A phenylalanine on a helix of the bacterial ribonuclease VapC marked this site. With a neighboring methionine and a second phenylalanine it made a hydrophobic patch, beside a helical stretch carrying a proline, a histidine and a glutamine.

The target sequence: MMRVMLDTSAYSAFMRGHPELAHALQQADEIYLNAVIVGELLAGFMRGKYRKKNQLELQQFLASPRVSIVDINEETAERYAVILDALWKAGTPIPTNDIWIAASAMQHGCRLLSADAHYQKVGQIIVGHFEAS

The starting design, a 77-residue minibinder: SKKDAVRAIVKFKRGVLADYKAKGLPLTKELKKDFKELKKLAKQFLALDDTESEEGKEIHDKIGDKVRSMTFKYVLN

Folding the sequences together gives this model.
């Protein structure tokens, strides 16, 4: 059973047709986003030229049988605290939204697919790093 | 690199084929046509001297559009 989580960079790369991401989704049994990821995507769409098209495409993606939005809850918050404490002790802070995304990945046992090097500092998760281009 | 991109396309194709074989699903005419078109685009991309040219970017975009379409049809359905 392989679970993956897509951050904003991974979703965007998939929508550009990045073959490595397409292959990763083929291999995954379950594909997860959380509310932070969805919020970042929606906010980005509001600032862009193609808001309605991008919103419809996200709706299509989320409607797929293997795709789920997972809740941020008390278990997520517990993992957030563990990750934040470790980052502070290491002197390697990352943006708050990234900590919540990493906490969701940890909670659900997901490999986090991302082009963002920040996640390499989070020892509690497995990162599937890819080059965005 | 263009070679890495083409290898990723090959892995994607093999994944779809393996999944269909495991589930006993037939290779439809539509699926075969989509693979043929993707293979043609990959060959064109690999043959380019400069993938950052206008032609290279256009082919890269077409590959992306095809891969995304095939993923919705055959992977995420």
């Amino acid at each position: 059973m392989m679970r993956v989580m897509l951050d904003t960079s991974a979703y965007s790369a998939f929508m550009r047709g990045h073959p490595e991401l397409a292959h990763a989704l083929q291999q995954a049994d379950e594909i997860y986003l959380n509310a932070v990821i969805v919020g970042e995507l929606l906010a980005g769409f509001m600032r862009g030229k193609y808001r309605k098209k991008n919103q419809l495409e996200l709706q299509q993606f989320l409607a797929s049988p293997r795709v789920s939005i997972v809740d941020i809850n008390e278990e997520t918050a517990e993992r957030y605290a563990v990750i934040l404490d470790a980052l502070w002790k290491a002197g390697t802070p990352i943006p708050t939204n990234d900590i919540w995304i990493a906490a969701s990945a940890m909670q659900h046992g997901c490999r986090l697919l991302s082009a963002d090097a920040h996640y390499q500092k989070v020892g509690q998760i497995i990162v599937g790093h890819f080059e965005a281009s | 690199s263009k070679k890495d991109a083409v290898r990723a396309i090959v892995k994607f194709k093999r994944g779809v084929l393996a999944d269909y074989k495991a589930k006993g699903l037939p290779l439809t005419k539509e699926l075969k046509k989509d693979f043929k078109e993707l293979k043609k685009l990959a060959k064109q991309f690999l043959a380019l001297d400069d993938t950052e040219s206008e032609e290279g970017k256009e082919i890269h975009d077409k590959i992306g559009d095809k891969v995304r379409s095939m993923t919705f049809k055959y992977v995420l359905n």

All structures and outcomes here were model predictions, and experiments might show different effects on binding.

The binder met the target with its first and third helices and the short loop after the third. Each substitution was made in the binder and judged against the template, meaning the best design up to that point.

## Trial 1: Asp19→Ser

Asp19, on the first helix, only grazed the target's Gln26. The modeled complex suggested that Asp19→Ser loosened binding relative to the template. The variant could not be placed reliably on the target. So light a contact hardly explains the loss, though serine is a poor helix former.

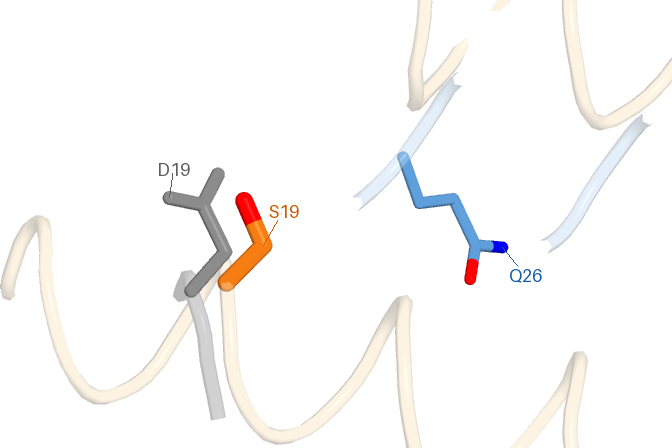
Asp19→Ser near Gln26, with the old side chain in gray, the new one in orange and target residues in blue. Only one of the repeated predictions is pictured each time, with dashes for its possible hydrogen bonds; a bond that most other predictions lack is treated as absent in the text.

## Trial 2: Lys11→Glu

Lys11, also on the first helix, lay against the target's His23 and hydrogen-bonded to it through the binder's backbone. For the Lys11→Glu variant, the interface was predicted to bind better, and it became the template. Glutamate kept both contacts, so the gain may have come from charge: an acid could suit a histidine neighbor, and it would also temper this lysine-rich helix.

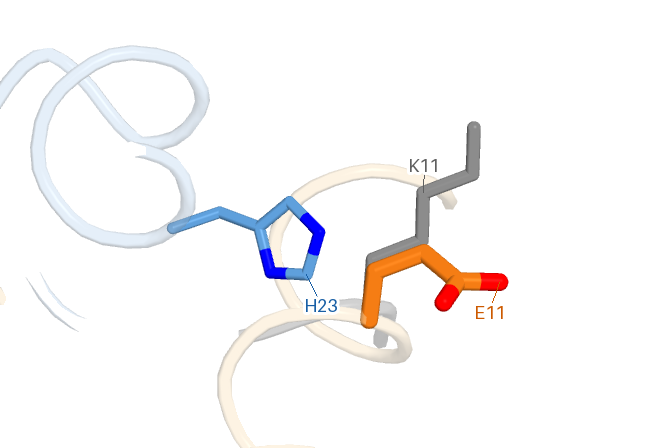
Lys11→Glu beside the target's His23.

## Trial 3: Ile9→Val

Ile9 rested on the ring of the target's Pro19. Ile9→Val gave a much worse binder in the prediction. No dependable binding mode emerged. Valine is just one carbon smaller, which suggests that the reach of this side chain mattered, either toward the proline or within the binder's own core.

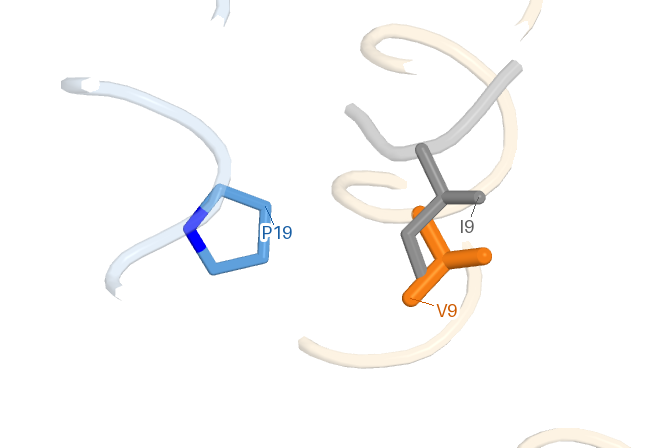
Ile9→Val at the target's Pro19.

## Trial 4: Leu76→Phe

Leu76, in the terminal loop, nestled against the target's Phe14 and Phe61 while its backbone hydrogen-bonded to the target's Ser64. With Leu76→Phe, predicted binding deteriorated sharply. The variant's position on the target was uncertain. Both residues are hydrophobic, so I suspect shape: a broad, rigid ring may not fit where a branched leucine did.

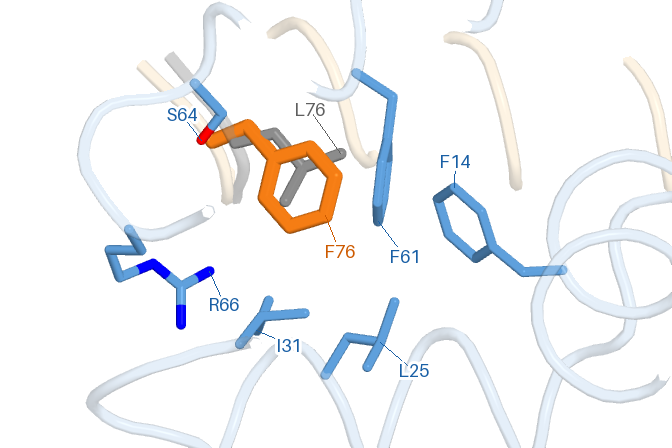
Leu76→Phe among the target's Phe14, Leu25, Ile31, Phe61, Ser64 and Arg66.

## Trial 5: Glu11→Leu

The template's Glu11 leaned on the target's His23 and made the backbone hydrogen bond to it. Against that baseline, Glu11→Leu lowered the computed affinity. Leucine preserved both interactions, as lysine had. Since all three residues made the same contacts, glutamate's advantage over the other two probably lay in its negative charge.

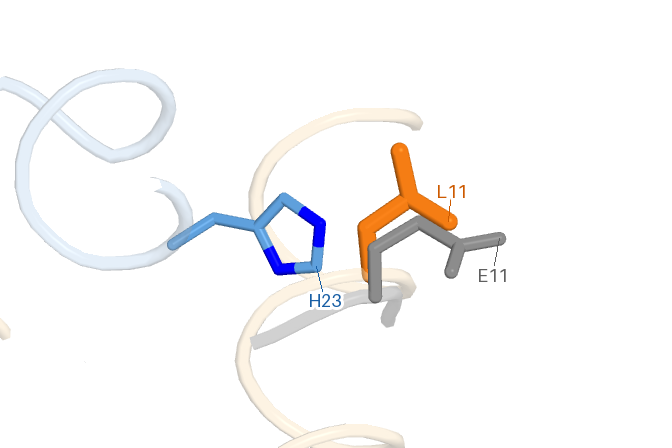
Glu11→Leu next to the target's His23.

## Trial 6: Gly64→Met

Gly64, on the third helix, just brushed the target's Arg16 and Gly17. With Gly64→Met, the modeled binder appeared to hold the target less tightly. Methionine made fuller contact with both residues and reached the target's His18, but the binder's Val67 lost its contact with Gly17. The added bulk may have propped the helix away from the target loop, costing more than the new contacts returned.

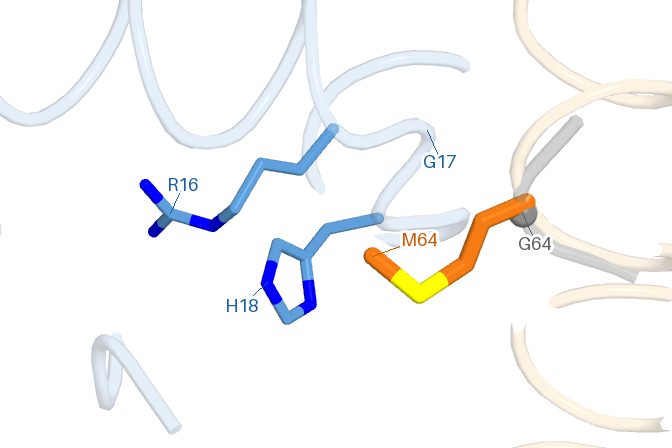
Gly64→Met facing the target's Arg16, Gly17 and His18.

## Trial 7: Phe72→Leu

Phe72, on the third helix, sat in the hydrophobic patch, touching the target's Phe14, Met15, Gln60 and Phe61. The model suggested that Phe72→Leu loosened binding greatly. It offered no trustworthy arrangement of the two chains. Leucine presumably could not span the patch or meet its aromatic rings as phenylalanine had.

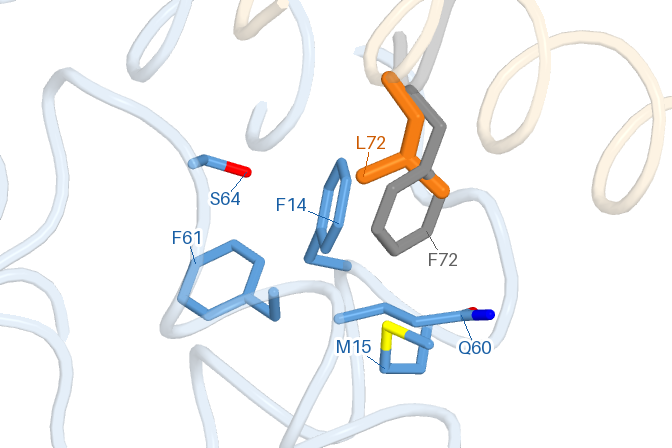
Phe72→Leu with the target's Phe14, Met15, Gln60, Phe61 and Ser64.

## Trial 8: Phe12→Ser

Phe12, on the first helix, covered the target's Ala22 and His23. The Phe12→Ser variant was predicted to bind far worse, and its docking was unreliable. An alanine leaves room on a helix surface for a large partner side chain, and a small, polar serine probably left that space unfilled.

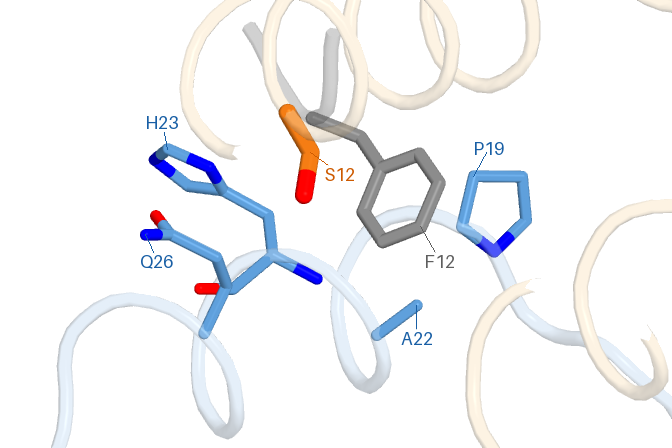
Phe12→Ser laid onto the template's pose, with the target's Pro19, Ala22, His23 and Gln26.

## Trial 9: Gly15→Asp

Gly15, a turn farther along, hydrogen-bonded through its backbone to the target's Gln26. Gly15→Asp made a much poorer binder by prediction. No convincing complex was obtained. Glycine lets another chain come right up to the backbone, and aspartate likely obstructed that approach while putting a charge in a cramped place.

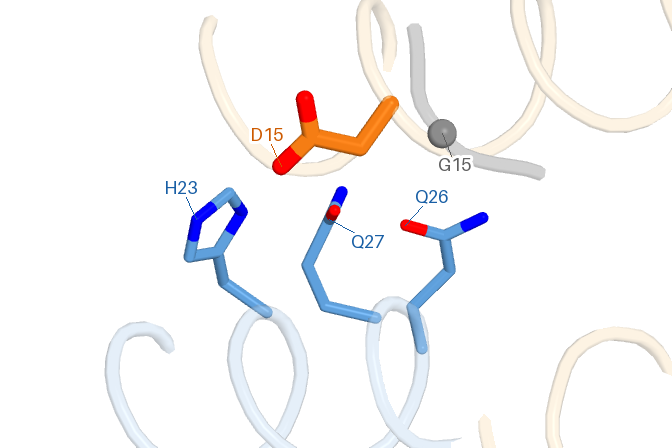
Gly15→Asp near the target's His23, Gln26 and Gln27.

## Trial 10: Phe12→Asn

The template still had the Phe12 ring against the target's Ala22 and His23. For Phe12→Asn, modeled binding fell off steeply. The variant found no well-defined seat on the target. Asparagine is larger than serine, but its polar amide was apparently no replacement for a broad nonpolar face.

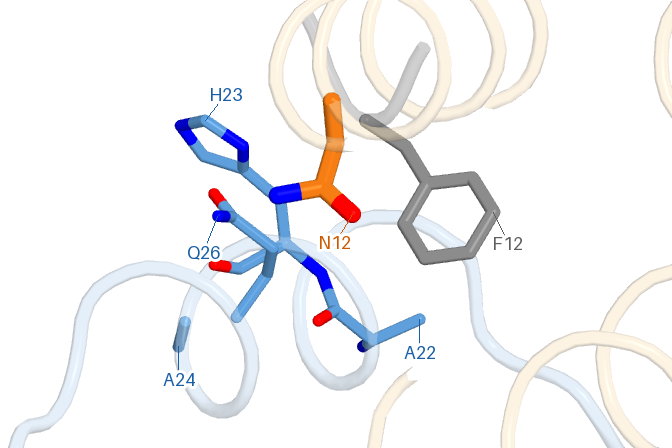
Phe12→Asn superposed on the template's pose, with the target's Ala22, His23, Ala24 and Gln26.

## Trial 11: Ala8→Glu

Ala8, on the first helix, fitted against the target's Pro19 and Glu20. Compared with the template, Ala8→Glu greatly lowered the predicted affinity. The binding geometry was left unresolved. A long acidic side chain could both crowd the proline and repel Glu20, so the residue that had helped at position 11 met quite different surroundings one turn away.

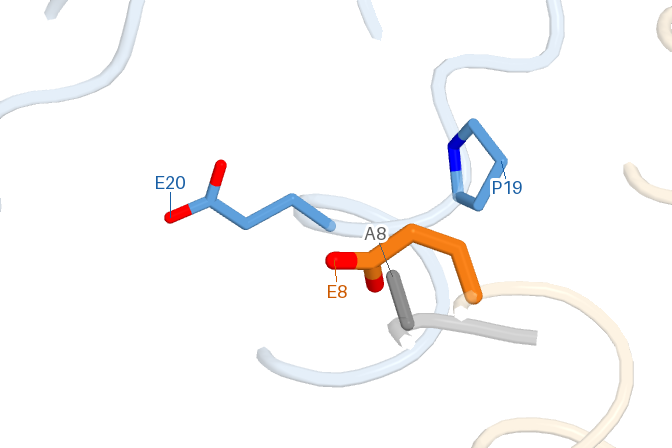
Ala8→Glu opposite the target's Pro19 and Glu20.

## Trial 12: Ile9→Trp

Ile9 remained in contact with the target's Pro19. With Ile9→Trp, the binder was predicted to bind less tightly, though the penalty was smaller than with valine. Tryptophan still touched the proline, but the binder's Val67 came off the target's Gly17. I infer that isoleucine was about the size needed, with valine falling short and tryptophan nudging the third helix out of place.

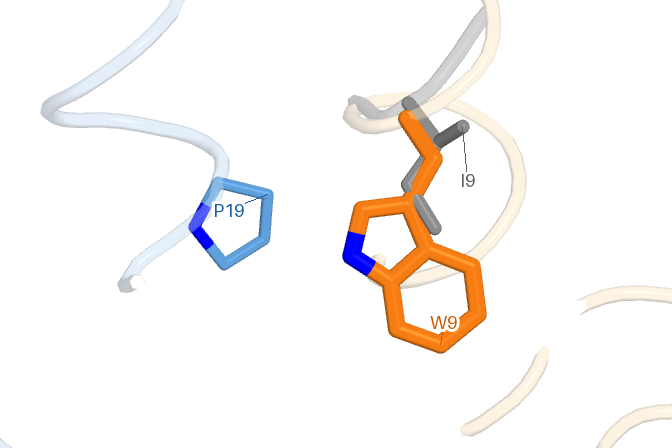
Ile9→Trp against the target's Pro19.

## Trial 13: Lys39→Glu

Lys39, on the second helix, had no persistent contact with the target. The modeled complex suggested that Lys39→Glu tightened binding considerably, and the variant became the template, with Glu11 retained. Glu39 made no steady contact either, so the interface does not explain the gain. An acid among this helix's many lysines might have stabilized the fold or improved the overall charge balance.

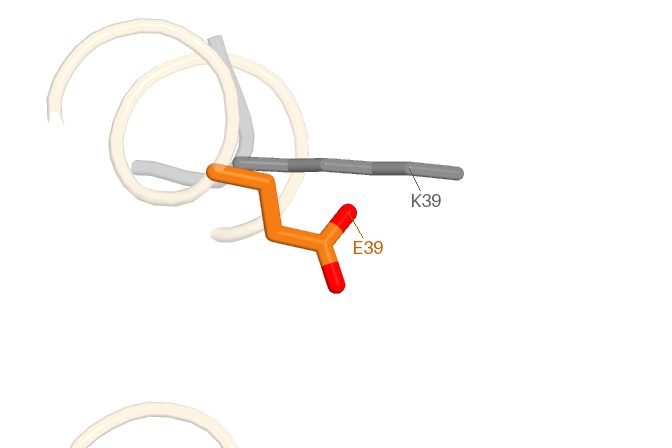
Lys39→Glu, with no target residue close enough to be drawn.

## Trial 14: His60→Lys

His60, on the third helix, likewise had no lasting contact with the target. The His60→Lys variant was computed to bind better and took over as the template. Lysine formed no steady contact, and the one new feature was that the binder's Asp4 lay close to the target's Glu20, a like-charge pairing unlikely to help. The contacts leave this gain unexplained, although lysine's greater helix propensity may have contributed.

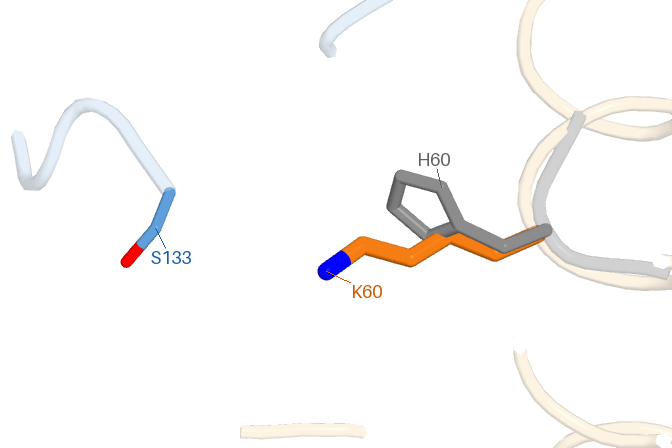
His60→Lys with the target's Ser133.

## Trial 15: Thr71→Pro

Thr71, on the third helix, pressed against the target's Phe14. Thr71→Pro yielded a far weaker predicted binder. The model could not dock it with any certainty. Besides replacing the threonine side chain, proline removes a backbone hydrogen-bond donor, and it probably distorted the helix just ahead of the binder's Phe72.

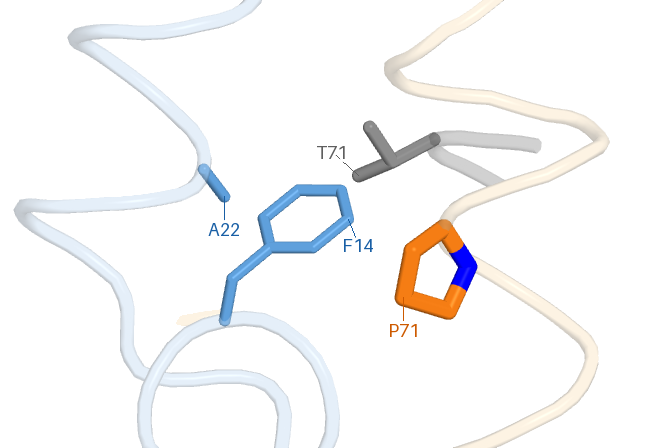
Thr71→Pro near the target's Phe14 and Ala22.

## Trial 16: Phe12→Gln

In this template, Phe12 lay over the target's Ala22 and Gln26. With Phe12→Gln, computed binding again deteriorated severely, and no reliable complex resulted. Glutamine's extra length did not rescue it. Three polar residues of different sizes had now fared badly, pointing to a need for hydrophobic bulk, perhaps specifically a ring.

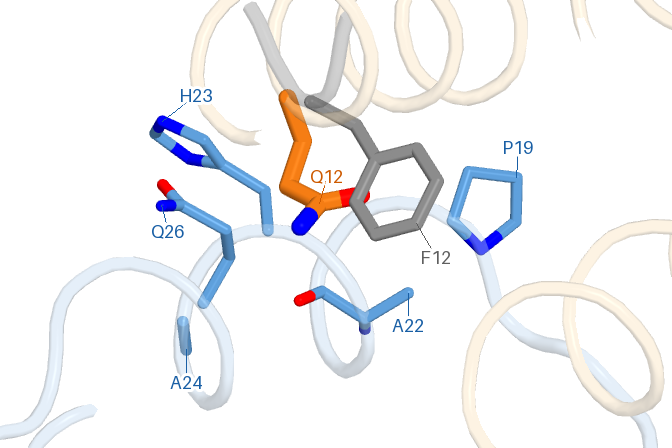
Phe12→Gln overlaid on the template's pose, with the target's Pro19, Ala22, His23, Ala24 and Gln26.

## Trial 17: Thr71→Gly

Thr71 still bore on the target's Phe14. Relative to the template, Thr71→Gly sharply lowered the modeled affinity. Glycine scarcely reached Phe14, and the binder shifted. Its Ala8 left the target's Pro19 and Glu20, and its Asp4 moved away from Glu20. Instead, the binder's Glu11 met Pro19, its Asp19 met the target's Gln26, and its Lys23 hydrogen-bonded to the Gln26 backbone. These contacts evidently did not compensate. Taken with proline, the result suggests that this position needed both a sound helix and a side chain against Phe14.

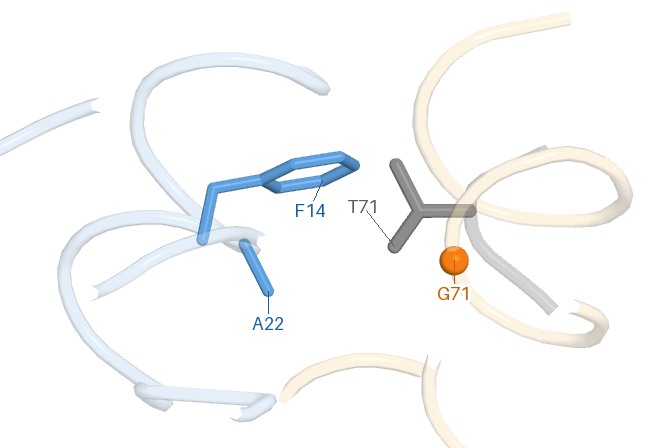
Thr71→Gly beside the target's Phe14 and Ala22.

## Trial 18: Phe72→Leu

Phe72 still bridged the target's Phe14, Met15, Gln60 and Phe61 in the template, which now carried Glu39 and Lys60. With Phe72→Leu, the binder once more appeared to bind far less tightly in the model. Its placement was again uncertain, suggesting that gains away from the interface could not make up for the missing ring.

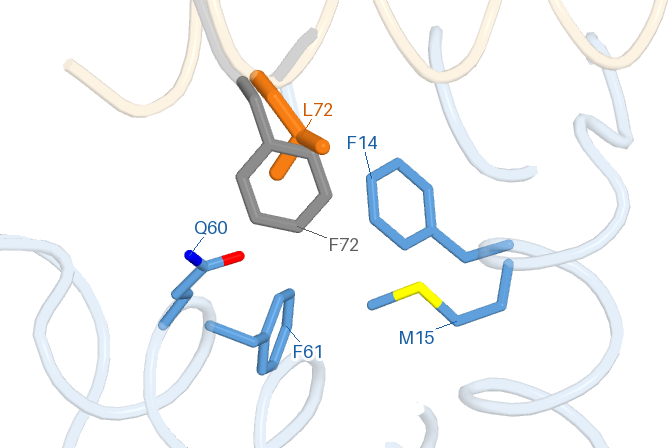
Phe72→Leu amid the target's Phe14, Met15, Gln60 and Phe61.

## What this target wants from a binder

The best design came from trial 14 and carried Lys11→Glu/Lys39→Glu/His60→Lys. It was predicted to bind far better than the starting design, with a confidently modeled interface.

Its sequence: SKKDAVRAIVEFKRGVLADYKAKGLPLTKELKKDFKELEKLAKQFLALDDTESEEGKEIKDKIGDKVRSMTFKYVLN

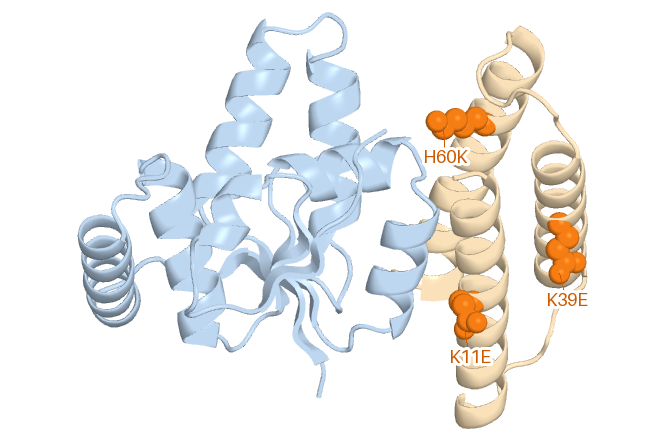
The final complex, with the target in pale blue, the binder in pale orange and the side chains that differ from the start as orange spheres.

At the target's hydrophobic patch around Phe14, Met15 and Phe61, the predictions favored closely fitted side chains: the ring of Phe72, the branched Leu76, and Thr71 in an intact helix. The binder's Val67 against the target's Gly17, Arg68 bonded to the Met15 backbone, and the Val75 backbone bonded to Arg66 completed this side, though none of the three was varied.

Along the target's helix from Pro19 to Gln26, they favored a small Ala8 and a medium-sized Ile9 at the proline, an acidic Glu11 by His23, a large hydrophobic Phe12 over Ala22, and Gly15 for close approach to Gln26. At the margin and beyond, they preferred the binder's Asp19, Glu39 and Lys60, for reasons the contacts did not reveal.

The predictions argued against bulk at the binder's glycines 15 and 64, an acid facing the target's Glu20 from position 8, polar residues at 12, and proline or glycine at 71. Even conservative hydrophobic swaps at 9, 72 and 76 were costly. They favored keeping the shape of this core and seeking gains through charged residues around it.